Reading a minibinder interface on a bacterial nucleotidyl transferase domain

A tyrosine stands out from one helix of the target, its aromatic ring flanked in sequence by a lysine and several acidic residues. The target is a bacterial polymerase nucleotidyl transferase domain-containing protein, possibly just one domain of it, and the binder is a helical minibinder of 81 residues. Every structure and binding outcome here comes from computation, and none from measurement.

Target sequence: MEQKEILEGLRVYKKRFSKQYGILDIGVFGSVARGDYDNESDVDIVVRLQKQDLFLLAGLKYDLEETFHRSIDIVAYRDTMNPFLKKRIDREAVYV

Starting binder: HETLEERIARLAKGRKFGREAERVARRFIENNPDEFEALSEADLARMVEFFDLYSQFLEAKRRGDRARARELFRQMKRIAQ

Here is the predicted structure of the unmutated complex.
């Protein structure tokens, strides 16, 4: 699955579910964002949520895994998150 | 004092997840450690239940048991809501 297909799938997902789940932003980072992934790599997803909710994150993870048929790593973007991960996301993320 | 990993193991009651489900769960915790640390005992137990269902879901899919997989998917959705 190419980067364009992943981004378009995320755009469709965001449009359909952002109000229901309180998604302010959603994007890819890591190897998919850099364009250097393979088909076996996890897709790294970052999401900004209106309200922090770990169960919502878990639900988003399985929804996206079923949509893309790929393993999804999902993280909620927060000011207090792991600073190395935050810096990497700030540098790499492609939001839809 | 009890670490997050010890709390999860205790709430899992010795249950072993499939290798893929365990990897996914470990990565989810690694990416959201502060959020997991902040969970109440009840909510952490609910999250453990979610990953248990996920492990069963992956196994049902591997076996081609579509009815079981659909039921497990429904249960996961209820927990995540």
């Amino acid at each position: 699955m190419e980067q364009k297909e992943i981004l378009e799938g995320l755009r469709v997902y965001k449009k359909r579910f952002s109000k229901q789940y309180g998604i302010l932003d959603i994007g890819v980072f890591g190897s998919v964002a850099r364009g250097d992934y393979d088909n076996e790599s996890d897709v790294d997803i970052v999401v900004r949520l209106q309200k922090q909710d770990l169960f919502l994150l878990a639900g988003l993870k399985y929804d996206l895994e079923e949509t893309f048929h790929r393993s999804i790593d999902i993280v909620a973007y927060r000011d207090t998150m792991n600073p190395f991960l935050k810096k990497r996301i700030d540098r790499e993320a492609v939001y839809v | 004092h009890e670490t997050l990993e010890e709390r999860i193991a205790r709430l899992a009651k010795g249950r072993k997840f499939g290798r893929e489900a365990e990897r996914v769960a470990r990565r989810f915790i690694e990416n959201n450690p502060d959020e997991f640390e902040a969970l109440s005992e009840a909510d952490l137990a609910r999250m453990v239940e979610f990953f248990d269902l996920y492990s069963q879901f992956l196994e049902a899919k591997r076996r081609g048991d579509r009815a079981r997989a659909r039921e497990l998917f429904r249960q996961m959705k209820r927990i995540a809501q």

Each trial mutates the binder and is compared with the baseline, the best design up to that point.

Trial 1 combines N32D and E35D, and under these mutations the predicted interface becomes weaker. Both lie in binder helix 2, where one adds a negative charge and the other shortens an acidic side chain. Neither the start nor the variant can be placed reliably on the target, so contacts cannot explain the result. The start remains the baseline.

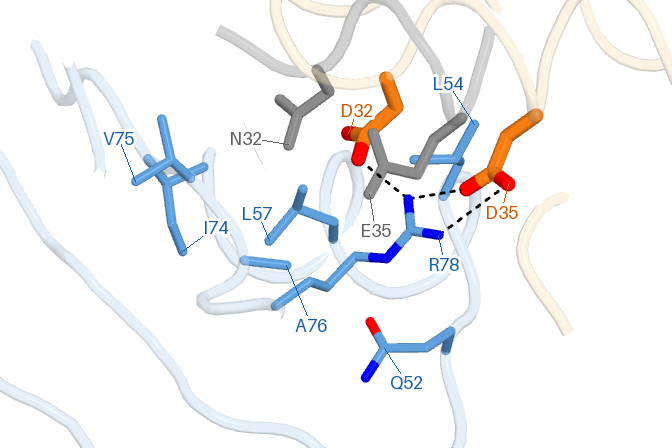
N32D and E35D near target L54, V75 and R78, with old side chains in gray, new ones in orange and target residues in blue. Throughout, dashed lines are the polar contacts of just the one model drawn; the text follows the consensus of the predictions, so the two can differ.

Trial 2 swaps in N31S, which is predicted to leave an about equally good binder. Serine is a shorter polar side chain at this helix 2 position. The docking stays uncertain with either residue, and the mutation is not kept.

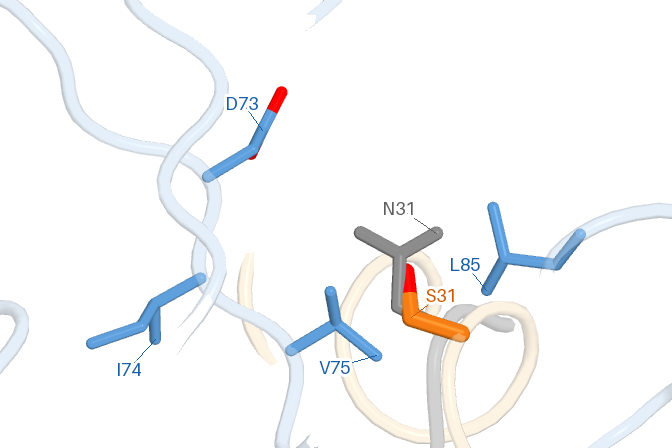
N31S with target D73, I74, V75 and L85.

Trial 3 pairs D43V with R46F, which on this prediction make binding weaker. Two oppositely charged residues in binder helix 3 become hydrophobic. With no dependable model of either complex, the cause is unclear, and the pair is dropped.

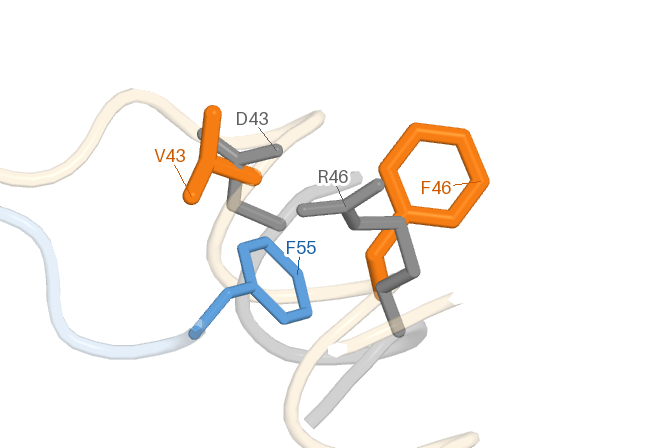
D43V and R46F with target F55.

In trial 4 the binder acquires D43W, and the modelled complex is less stable. Here position 43 changes alone, so the cost belongs to replacing a small acid with a bulky aromatic. The binder's placement is still unresolved, and the baseline stays.

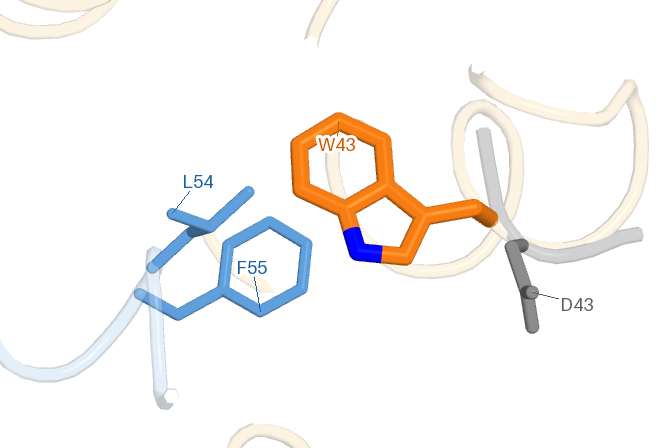
D43W with target L54 and F55, the old binder laid onto the new pose.

Trial 5 makes V24S, and predicted binding moves sharply upward. With valine at this helix 2 position the binder has no settled placement. With serine it docks, and the new hydroxyl hydrogen-bonds to target K61 and Y62. A likely reading is that this spot faces polar groups, which valine would cover without offering them a partner. V24S enters the baseline.

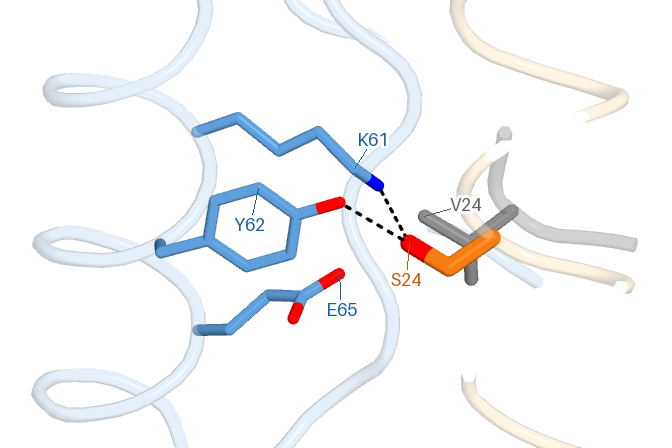
V24S with target K61, Y62 and E65.

Trial 6 introduces P33Y, and under it the computed interface becomes stronger. Neither proline nor tyrosine holds a lasting contact with the target, so the effect appears indirect. Elsewhere, binder R23 gains a salt bridge to target D42, and binder N32 comes to rest against target V75 and hydrogen-bonds to the backbone of A76. Binder F51 loses touch with target Y62. Proline cannot donate a backbone hydrogen bond, so replacing it may let helix 2 sit more favorably. P33Y is carried forward.

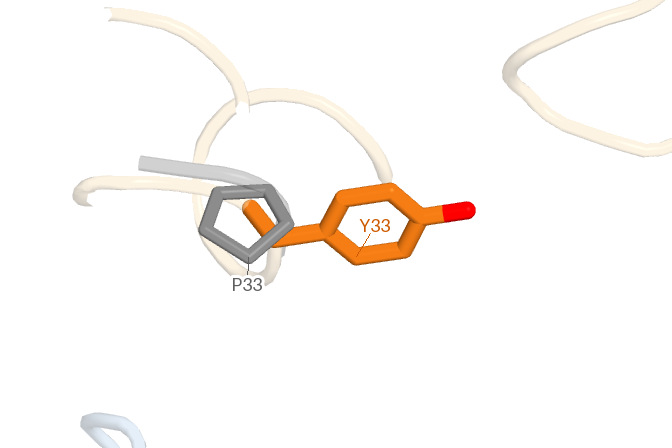
P33Y, with no target residue near enough to draw.

Trial 7 swaps in E35M and F50L, leaving a much stronger predicted binder. In helix 2, E35 lies against target L54 and R78 and forms a salt bridge with the latter. Methionine gives up that bridge but keeps both neighbors and also reaches target Q52 and D53. In helix 3, F50 touches target A58 and Y62, whereas leucine touches only Y62.

Meanwhile, binder N31 gains a backbone hydrogen bond with target R78, binder A80 meets target A58, and binder N32 draws away from target L54 and V75. A flexible nonpolar side chain may suit the surface around target L54 better than a carboxylate does, but the mutations arrive together and neither can take the credit alone. Both join the baseline.

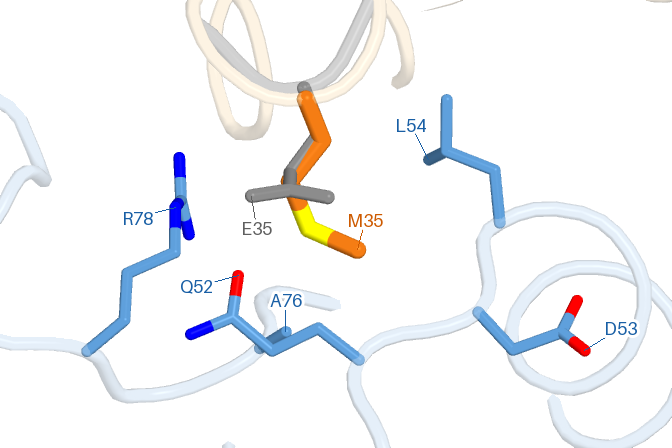
E35M with target Q52, D53, L54 and R78.

Trial 8 tests F28L, which on this prediction makes binding little different. From helix 2, the phenylalanine nestles among target L54, L57, A58 and I74. Leucine only grazes the last three, and binder A80 loses its contact with target A58. The surrounding interface apparently tolerates a looser fit in this hydrophobic patch. The baseline keeps F28.

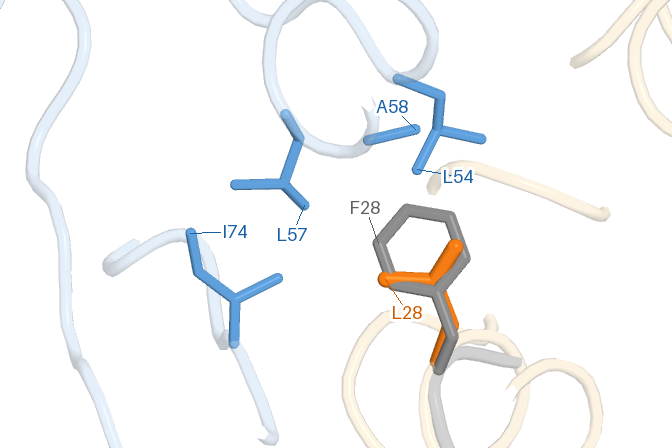
F28L with target L54, L57, A58 and I74.

In trial 9 the binder acquires F73Y, and the complex is expected to be about as stable as before. Either ring, projecting from helix 4, lies against target Y62 and E66, and the tyrosine hydroxyl adds a hydrogen bond to target D63. Such a bond may merely replace those that both groups would make with water. F73 stays.

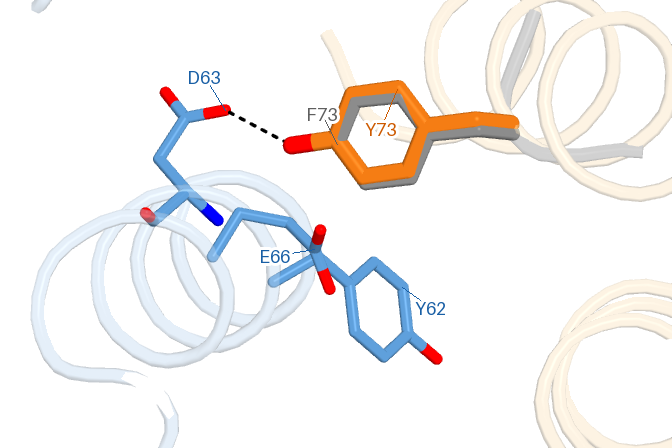
F73Y with target Y62, D63 and E66.

Trial 10 combines N32I and D43S, and the direction of predicted binding is downward. Binder N32 hydrogen-bonds to target R78 and to the backbone of I74 and A76. Isoleucine trades these bonds for nonpolar contact with target L54, L57, V75 and R78. Binder E20 also loses its hydrogen bond to target S71, and binder N31 its links to target R78 and L85. Position 43 touches target F55 as either aspartate or serine.

The lost amide is the likelier cause, since isoleucine cannot satisfy the backbone groups of a strand, although D43S may contribute. Neither mutation is kept.

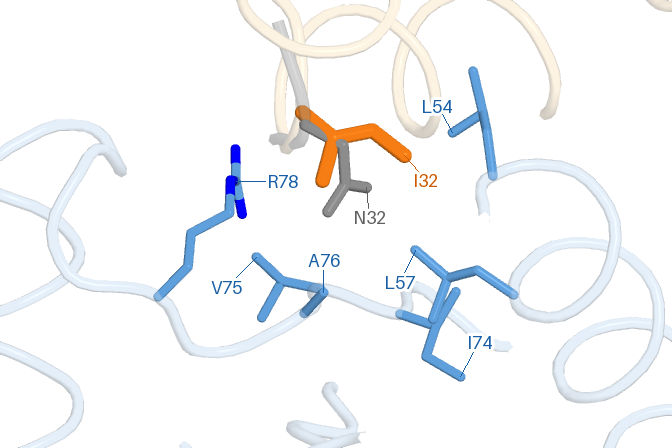
N32I with target L54, L57, I74, V75, A76 and R78.

Trial 11 makes R27K, under which the modelled interface is neither clearly stronger nor weaker. The helix 2 arginine lies along target D73 and forms a salt bridge with it. Lysine keeps the contact without the bridge, and binder A80 slips off target A58. This ion pair seems to contribute little, perhaps because water competes for it. The baseline is unchanged.

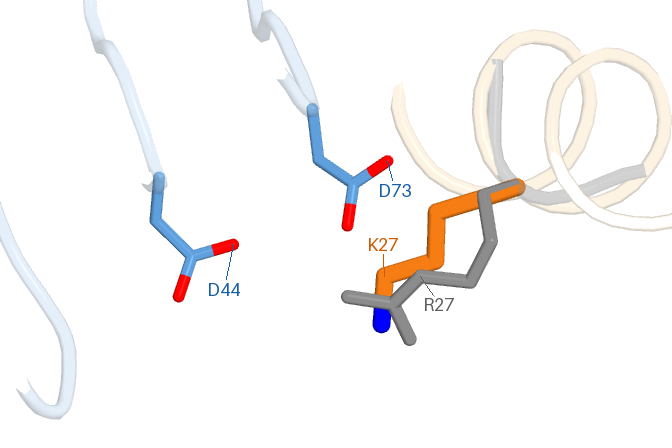
R27K with target D44 and D73.

Trial 12 swaps in Q81R, leaving a binder predicted to be about as good. This is the binder's last residue, where glutamine brushes target D53, F55 and L56 and arginine brushes only F55 and L56. A chain end so lightly engaged probably has little influence, and Q81 stays.

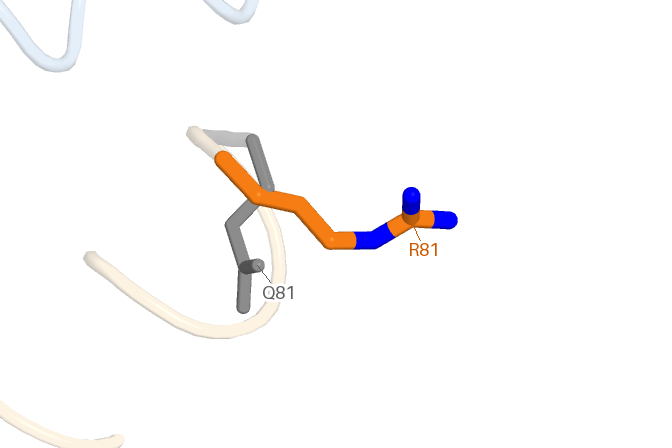
Q81R, with no target residue close enough to show.

Trial 13 pairs R23S with N31E, and on this prediction binding is much the same. Both sit in helix 2. Serine gives up the salt bridge from binder R23 to target D42. Glutamate preserves the asparagine's contacts with target V75 and L85 and its backbone hydrogen bond with R78, but brings negative charge near target D44 and D73. Binder N32 regains contact with target V75, while binder E20 loses its bond to target S71. The charge changes look unfavorable, and the contacts do not fully explain why they are tolerated. The pair is not adopted.

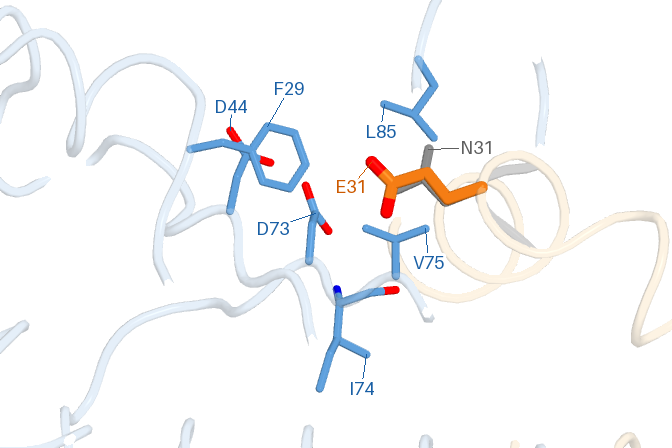
N31E with target D44, D73, V75 and L85.

In trial 14 the binder acquires L39F, and the computed complex is roughly as stable as before. From the loop between helices 2 and 3, leucine touches target L54, and the larger ring reaches F55 as well. However, binder D34, D43 and A80 stop resting against target T80, F55 and A58, respectively. The gain and the losses plausibly cancel, and L39 is retained.

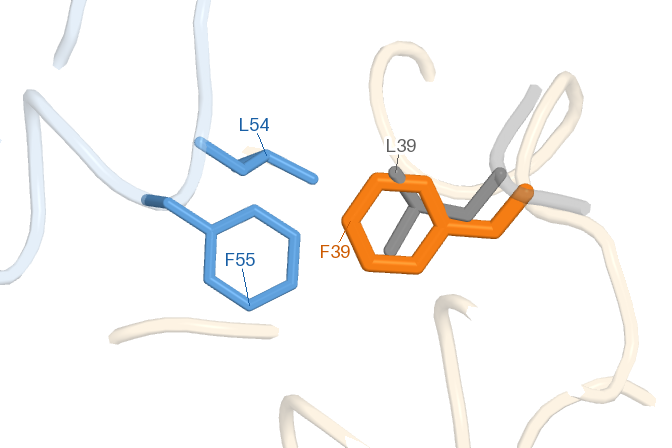
L39F with target L54 and F55.

Trial 15 makes Y54F, and predicted binding shows no clear movement. Removing the hydroxyl from this helix 3 residue removes its hydrogen bonds to target K61 and E65, while the ring stays against target Y62. Binder N31 also parts from target L85. As in trial 9, a hydroxyl on a ring beside target Y62 seems to matter little. The baseline keeps its tyrosine.

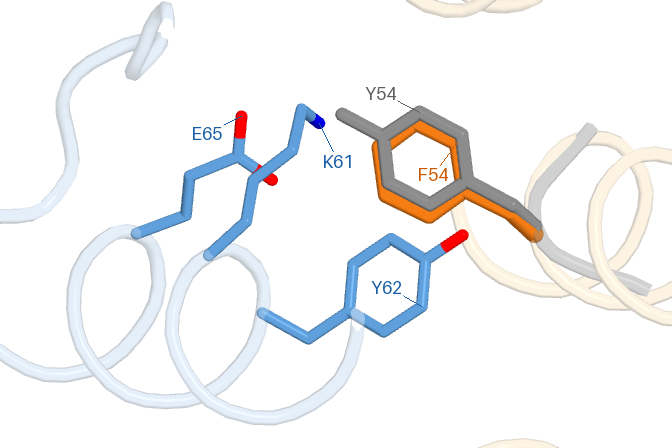
Y54F with target K61, Y62 and E65.

Trial 16 introduces I79Q, under which the predicted interface is about unchanged in strength. The helix 4 isoleucine sits against target F55, whereas glutamine scarcely reaches it, and binder A80 loses target A58. Binder D43, R46 and M47 also surround that ring, which may make this contact dispensable. The mutation is not kept.

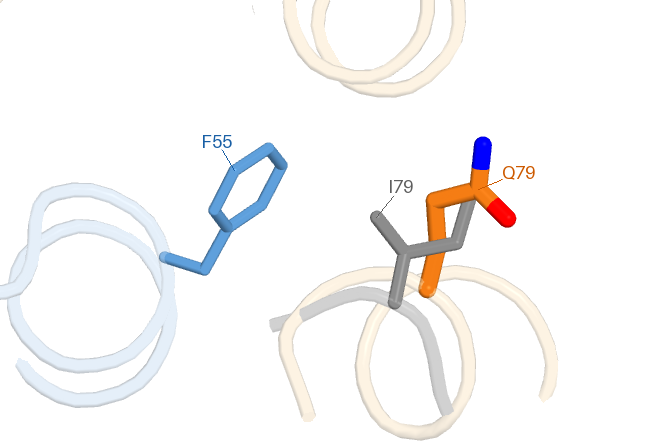
I79Q with target F55.

The best design overall is the variant from trial 7, which carries V24S, P33Y, E35M and F50L. It ranks far above the start in predicted binding, and its interface is modelled with confidence.

Final binder: HETLEERIARLAKGRKFGREAERSARRFIENNYDMFEALSEADLARMVELFDLYSQFLEAKRRGDRARARELFRQMKRIAQ

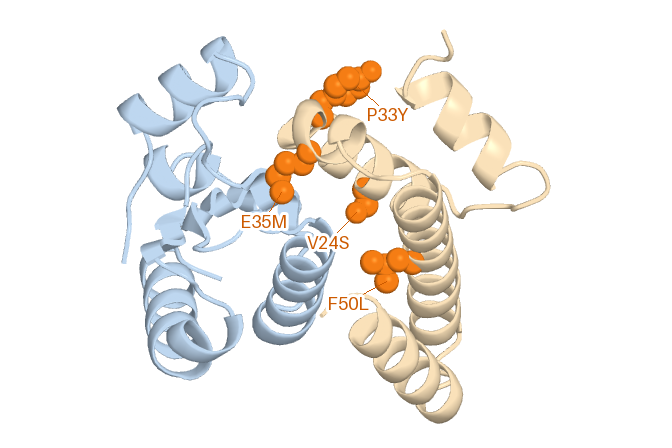
The whole final complex, with the target in pale blue, the binder in pale orange and side chains that differ from the start as orange spheres.

The predictions favor a binder that covers the target's hydrophobic side chains while supplying partners for the polar groups beside them. Binder F28, M35, F36, L39 and M47 gather around target L54, and binder L50, Y54, F73 and M76 around target Y62. Position 24 gives the clearest single lesson: near target K61, a small hydrogen-bonding serine is strongly preferred to valine. Tyrosine is preferred to proline at position 33, probably for structural reasons, and methionine at 35 with leucine at 50 is favored as a pair.

The predictions also favor keeping asparagine at binder position 32, where it bonds to the backbone of the target's strand, although both less favorable replacements come with a second mutation. They argue against tryptophan at position 43 and against combining valine there with phenylalanine at 46. The hydroxyls at binder positions 54 and 73, the salt bridges from 23 and 27, and the substitutions tried at 79 and 81 make little predicted difference, so an added contact is not enough by itself to expect tighter binding.